Designing a minibinder against a Planctomycetia nuclease

The target is a nuclease from Planctomycetia.

Target sequence: MPTATEAALQQASAGLLYQSETDAPWEVVAWASATGTPSAPEVKRLGRHRAAGAEAEVQSLDEFFAPLTIDQDWYGDEEKAIAQKYRDLLAVITQHLTSPTVVKVGTRKVTVYVVGAAAEGGWAGIKTKAVET

Starting binder sequence: MSKKERRFRAVFKLQLKLARKAFRRLVKKGKLKNDKESFKKFAYKPLRHFFKKLYGDNEEYRRLFEKYFNEAMQ

Predicted structure:
Amino acid sequence: MPTATEAALQQASAGLLYQSETDAPWEVVAWASATGTPSAPEVKRLGRHRAAGAEAEVQSLDEFFAPLTIDQDWYGDEEKAIAQKYRDLLAVITQHLTSPTVVKVGTRKVTVYVVGAAAEGGWAGIKTKAVET
Amino acid sequence: MSKKERRFRAVFKLQLKLARKAFRRLVKKGKLKNDKESFKKFAYKPLRHFFKKLYGDNEEYRRLFEKYFNEAMQ
């Protein structure tokens, strides 16, 4: 059974697509044995990214979420609803995770992780895939 | 290319894609003409305003905005 943290993340991210050059769903991740503040090398290792060209980098939570949570002038109901879902998701992340960190693995085909320490122990978070050229 | 510019470009491409989608809806409703000049007029201010909200009124980010907007319109 999922932890309360995993359930909250699943509920907040369900049905939400991460939009890049492609659209992709979010998936919950959890690493029960992980400790400390999430780091790019450890997230890359735990996510099993072994390809020689797979670079991992950190992005601040606020920088990553800012473009997802700001309404644009032309946003209609659909776009506003997506931005609201991202505001709600960010609230869940900050409520349930300690030191939530964005880690991006790859350069063109990118796996995006948002992970932090969970009260239940280990790390929990969400991941998605993006294309960024 | 710097990490800052790469991240800017990724956000810009997404926002441009969304602006084109919104523009196509207005064209379907007969509210705008489907041509480059109409899109340019539609998109400039909303995109500039978005990037000002996101990064502030910073000369470097304004320069990046003008670079990518002009490239997209050519």

All structures and binding effects described here are predicted by computation, not measured.

Trial 1. True or false: R to E at position 6, in the binder's first helix, boosts affinity over the parent (the best design so far, here the starting one)? Result: False; predicted affinity goes down. Binder R6 forms a salt bridge with target E57, whereas E6 makes no lasting contact. Reversing the charge probably removes a useful attraction.

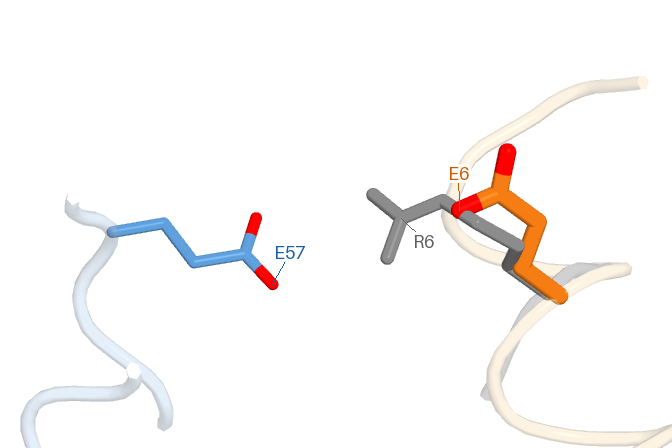
R to E at position 6 beside target E57, with the old side chain gray, the new one orange and target residues blue. The close-ups each come from a single predicted structure, whose polar contacts are dashed; only those that persist from model to model count as bonds in the text.

Trial 2. Is binding better, worse or the same with L to V at position 18 (first helix) and L to F at position 54 (second helix)? Result: Far worse, by prediction. Binder V18 still touches target W74, while F54 keeps target A66 and I70 but loses P67. Binder H49 also lets go of target D73. Either change in size could disturb the fit.

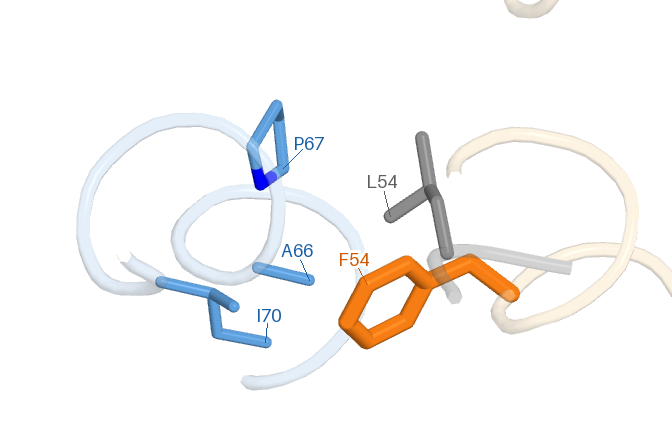
L to F at position 54, with target A66, P67 and I70.

Trial 3. Would K to Y at position 53, in the second helix, raise or lower binding? Result: It is expected to lower it. Both side chains rest against target I70, but only lysine hydrogen-bonds to the target's D71 backbone. Binder H49 again loses target D73, so lysine may help anchor this target loop.

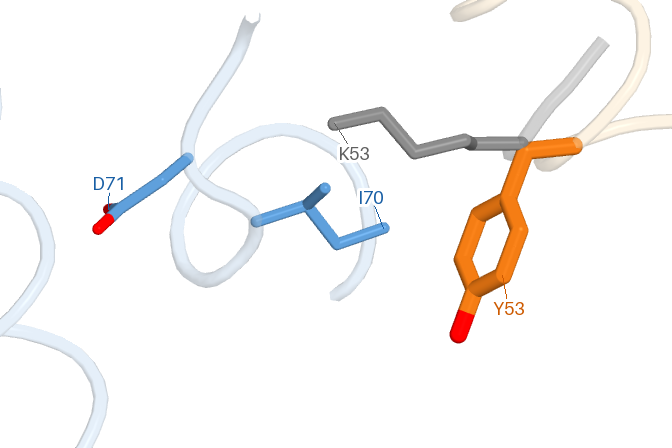
K to Y at position 53, with target I70 and D71.

Trial 4. What does Q to H at position 15, in the first helix, do to the interaction? Result: It tightens the modelled interaction, and this variant becomes the parent. Binder Q15 hydrogen-bonds to target Q72. H15 bonds to Q72 through its own backbone, adds a hydrogen bond to the target's P67 backbone and lies against both residues. The ring seems to supply packing and polar contact together.

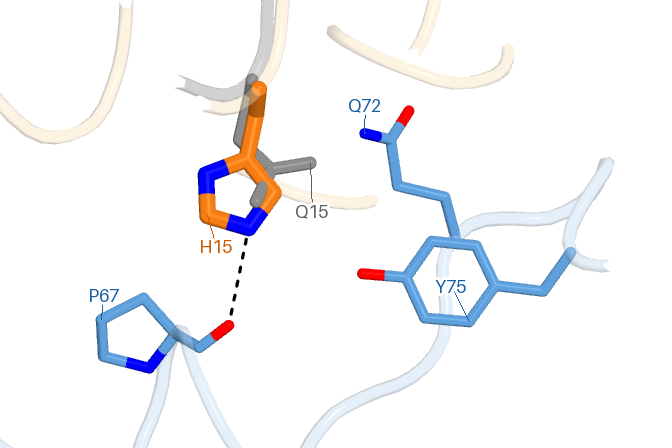
Q to H at position 15, with target P67, Q72 and Y75.

Trial 5. Is a first-helix variant with R to I at position 6 and A to V at position 19 worth synthesizing for tighter binding? Result: No; it is predicted to bind far worse. In the parent, R6 pairs with target E57 and A19 touches target W74. The variant cannot be placed reliably on the target, so contacts cannot show which mutation matters.

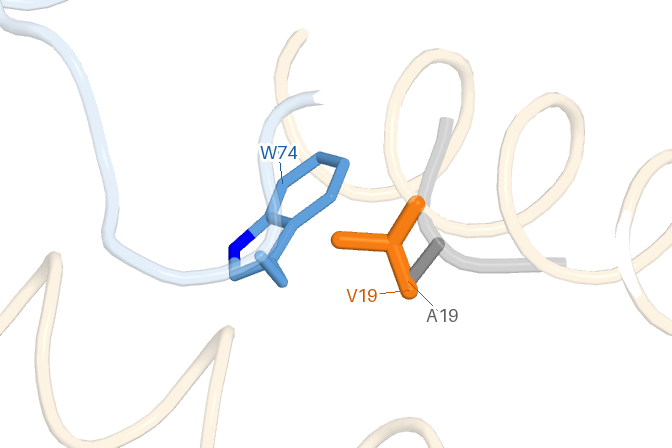
A to V at position 19, with target W74.

Trial 6. True or false: L to I at position 18 increases affinity? Result: False; computed affinity falls. Both isomers touch target W74, but binder H15 loses its contacts with target Q72. Isoleucine branches closer to the backbone, which may unsettle nearby packing.

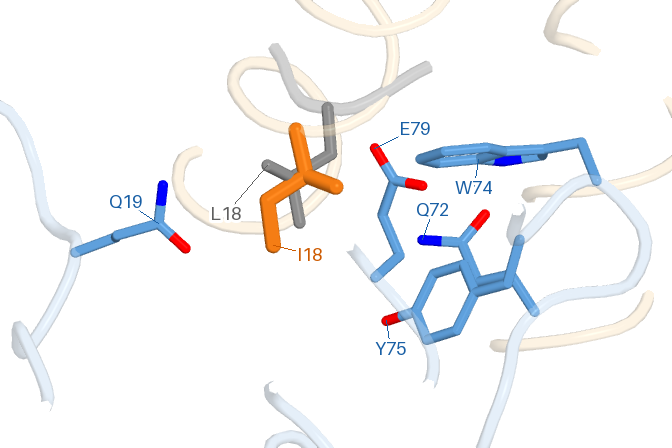
L to I at position 18, with target Q72, W74 and Y75.

Trial 7. Does K to R at position 21, in the first helix, make binding better, worse or the same? Result: About the same in the prediction, so the parent stays. Binder K21 forms a salt bridge with target E78, while R21 only grazes target Q19. That bridge appears dispensable.

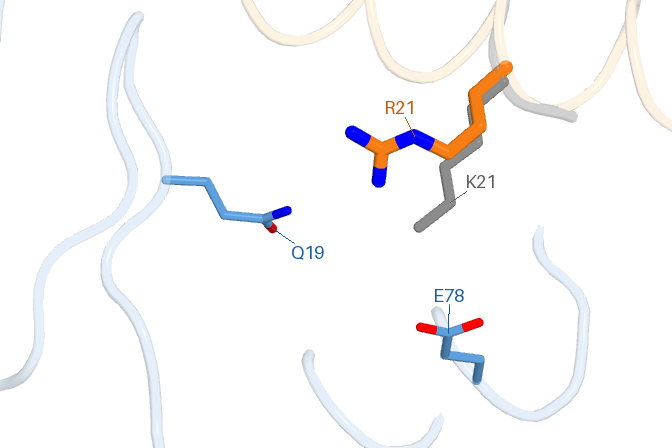
K to R at position 21, with target Q19 and E78.

Trial 8. Would L to E at position 18, with F to H at position 42 in the second helix, raise or lower binding? Result: The prediction is lower binding. Binder L18 and F42 both lean on target W74; neither replacement holds a contact, and the binder sits differently. The tryptophan probably prefers nonpolar neighbours, though the two effects cannot be separated.

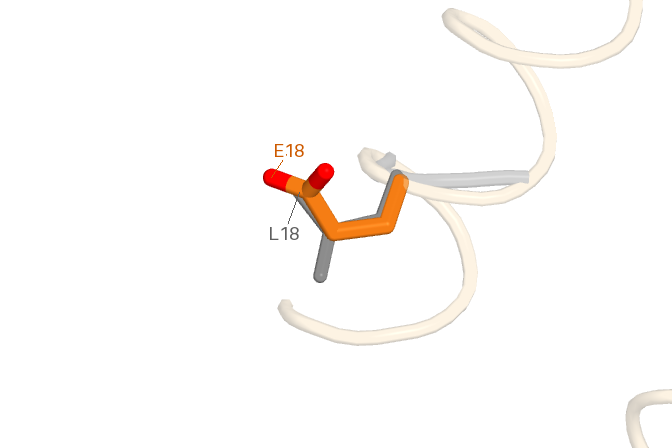
L to E at position 18, with the old binder laid onto the new pose.

Trial 9. What does V to A at position 11, in the first helix, do to the interaction? Result: It greatly loosens the predicted interaction. Binder V11 sits against target P67, and A11 has no stable partner. Alanine is probably too short to cover the proline's nonpolar ring.

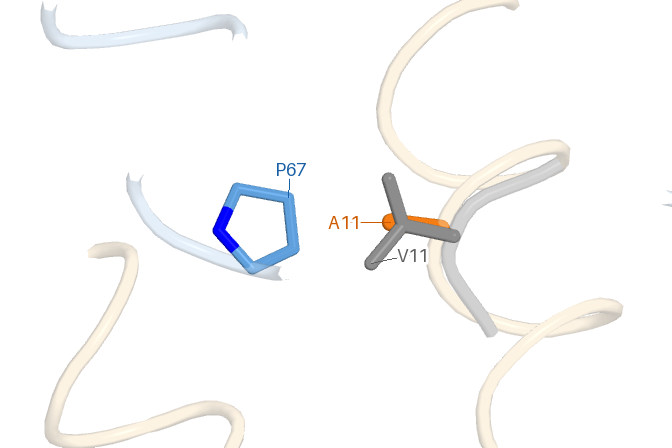
V to A at position 11, with target P67.

Trial 10. For tighter binding, is it worth making K to E at position 3 with L to R at position 18, both in the first helix? Result: No; much weaker binding is expected. Binder K3 forms a salt bridge with target E57, whereas E3 puts a like charge beside it. Binder R18 keeps target W74 and adds hydrogen bonds to target Q19 and Y75. Repulsion, the cost of partly burying arginine, or both may outweigh those bonds.

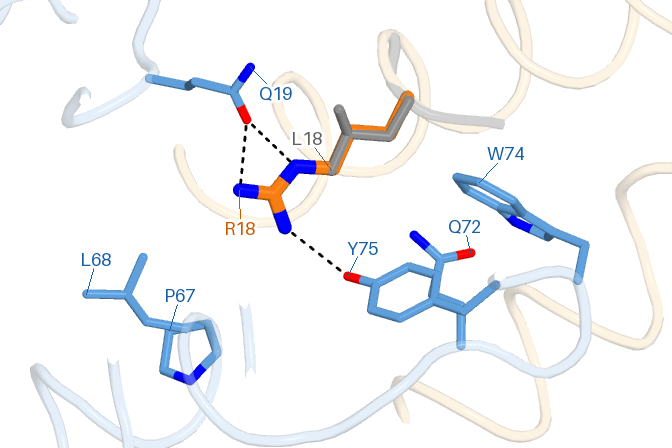
L to R at position 18, with target Q19, W74 and Y75.

Trial 11. True or false: K to Q at position 13, in the first helix, improves affinity? Result: False; modelled affinity drops. Binder K13 lies against target T133 and hydrogen-bonds to its backbone, while Q13 only brushes it. Lysine's reach and charge likely suit this end of the target chain.

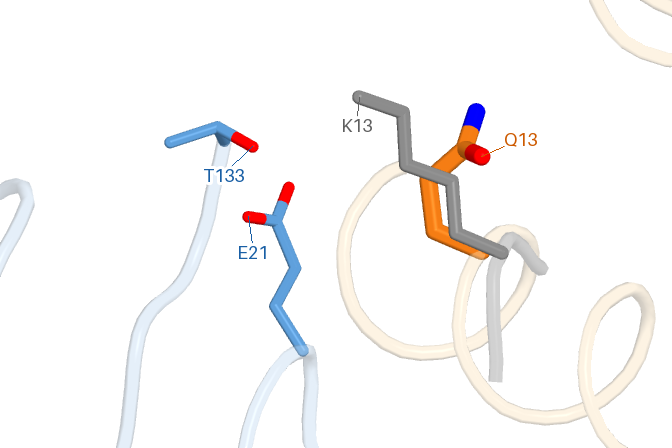
K to Q at position 13, with target E21 and T133.

Trial 12. Is H to A at position 15 better, worse or the same for binding? Result: Worse, as computed. Binder A15 keeps none of histidine's contacts with target P67 and Q72, and binder R7 loses its bonds to target E57 and V58. This supports the inference that the ring helps seat the helix.

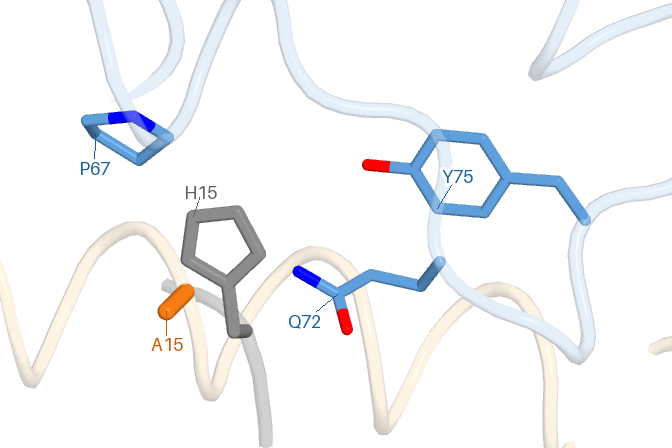
H to A at position 15, with target P67, Q72 and Y75.

Trial 13. Would A to R at position 10 and A to K at position 19, both in the first helix, raise or lower binding? Result: They are predicted to lower it sharply. Binder R10 still touches target E132, adding a salt bridge to it and a hydrogen bond to target Y18, but approaches the positive target K104. Binder K19 still touches target W74, and K3 loses target E57. Crowding or repulsion may be responsible; neither mutation is tested alone.

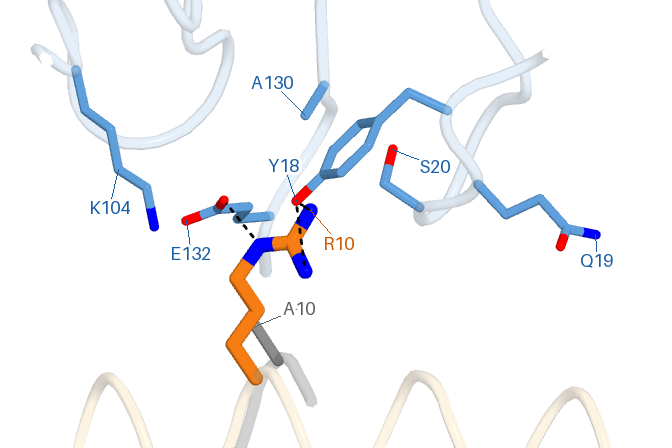
A to R at position 10, with target Y18, K104 and E132.

Trial 14. What do K to R at position 17 and L to R at position 18, neighbours in the first helix, do to the interaction? Result: They loosen the modelled interaction substantially. Binder R17 preserves lysine's hydrogen bond to the target's S20 backbone. R18 again keeps target W74 and bonds to target Q19 and Y75, while binder H15 loses its bond to target Q72. Arginine at 18 is a plausible cause, but it is never isolated.

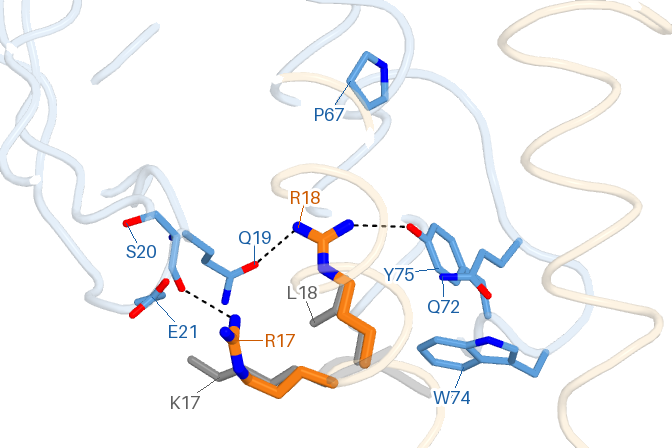
K to R at position 17 and L to R at position 18, with target Q19, S20, W74 and Y75.

Trial 15. Is L to F at position 47, in the second helix, worth synthesizing for tighter binding? Result: Probably not; predicted binding is about level, and the parent stays. Binder F47 packs against target Q72, which L47 hardly reaches, but binder H15 loses its hold on Q72. The changes may cancel.

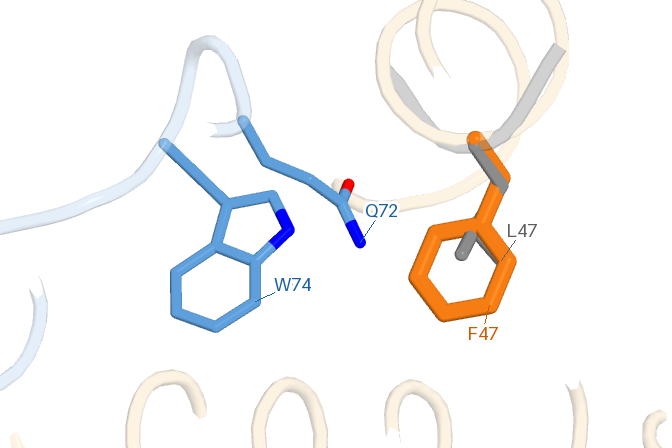
L to F at position 47, with target Q72 and W74.

Trial 16. True or false: D to S at position 35, in a binder loop, boosts affinity? Result: False; computed affinity stays roughly level, and the mutation is not kept. Neither residue contacts the target consistently, which likely explains why.

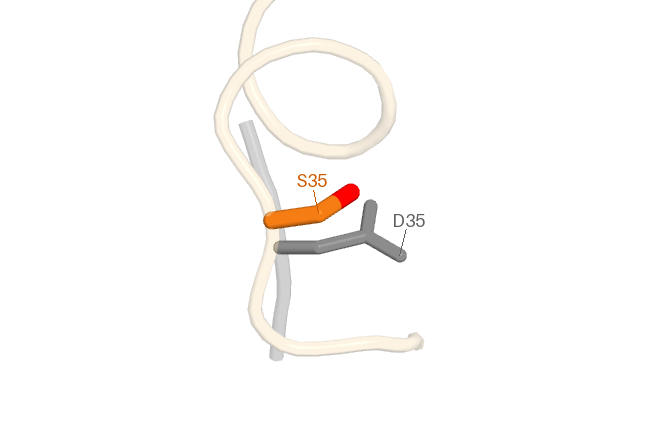
D to S at position 35, with no target residue near enough to draw.

Trial 17. Is binding better, worse or the same with L to Q at position 14 (first helix) and K to V at position 52 (second helix)? Result: Better, by prediction, and both mutations are kept. Binder L14 rests on target Q19, whereas Q14 hydrogen-bonds to its backbone. Position 52 has no lasting target contact either way. Binder K17 gains a salt bridge with target D23, while K3 loses target E57. The new polar contacts may help, but neither mutation can take sole credit.

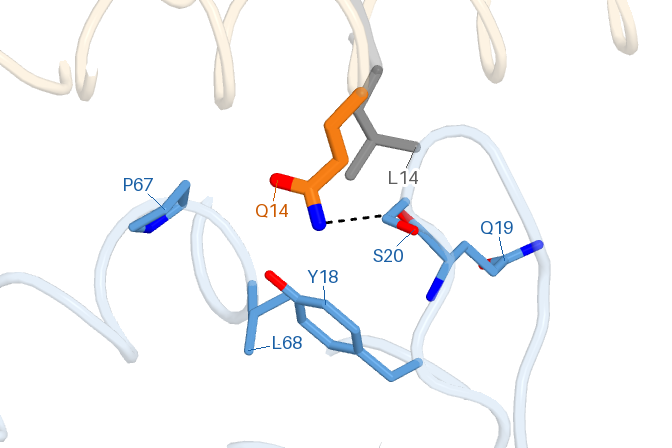
L to Q at position 14, with target Y18, Q19 and S20.

The best design overall, predicted to bind better than the start, carries L to Q at position 14, Q to H at position 15 and K to V at position 52.

Final binder sequence: MSKKERRFRAVFKQHLKLARKAFRRLVKKGKLKNDKESFKKFAYKPLRHFFVKLYGDNEEYRRLFEKYFNEAMQ

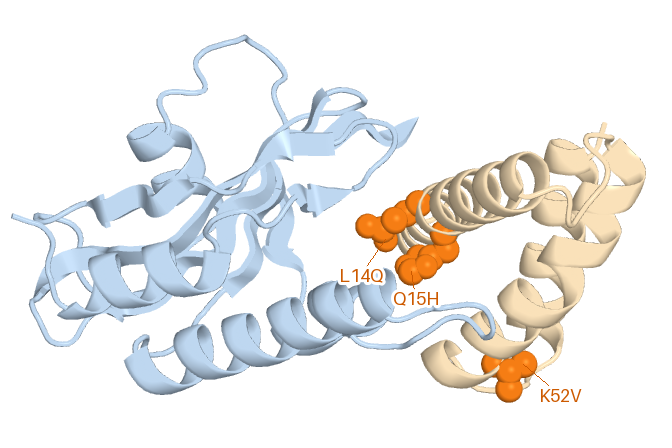
The final complex, with the target pale blue, the binder pale orange and side chains that differ from the start as orange spheres.

The predictions favor a binder that covers target P67 and W74 with nonpolar side chains: V11, F50 and L54 at the proline, and L18, A22, F42 and P46 at the tryptophan. They also favor hydrogen bonds to the target backbone, from binder H15 to P67, K13 to T133, K53 to D71 and possibly Q14 to Q19. Positive binder side chains meet the target's acids, with R6 and R7 at E57, K17 at D23 and R25 at E79.

The predictions argue against alanine at binder positions 11 and 15, glutamate at 6, glutamine at 13, tyrosine at 53 and even isoleucine at 18. Other replacements of L18, glutamate at 3 and larger side chains at 10 and 19 also look unfavorable, though that evidence comes only from paired mutations.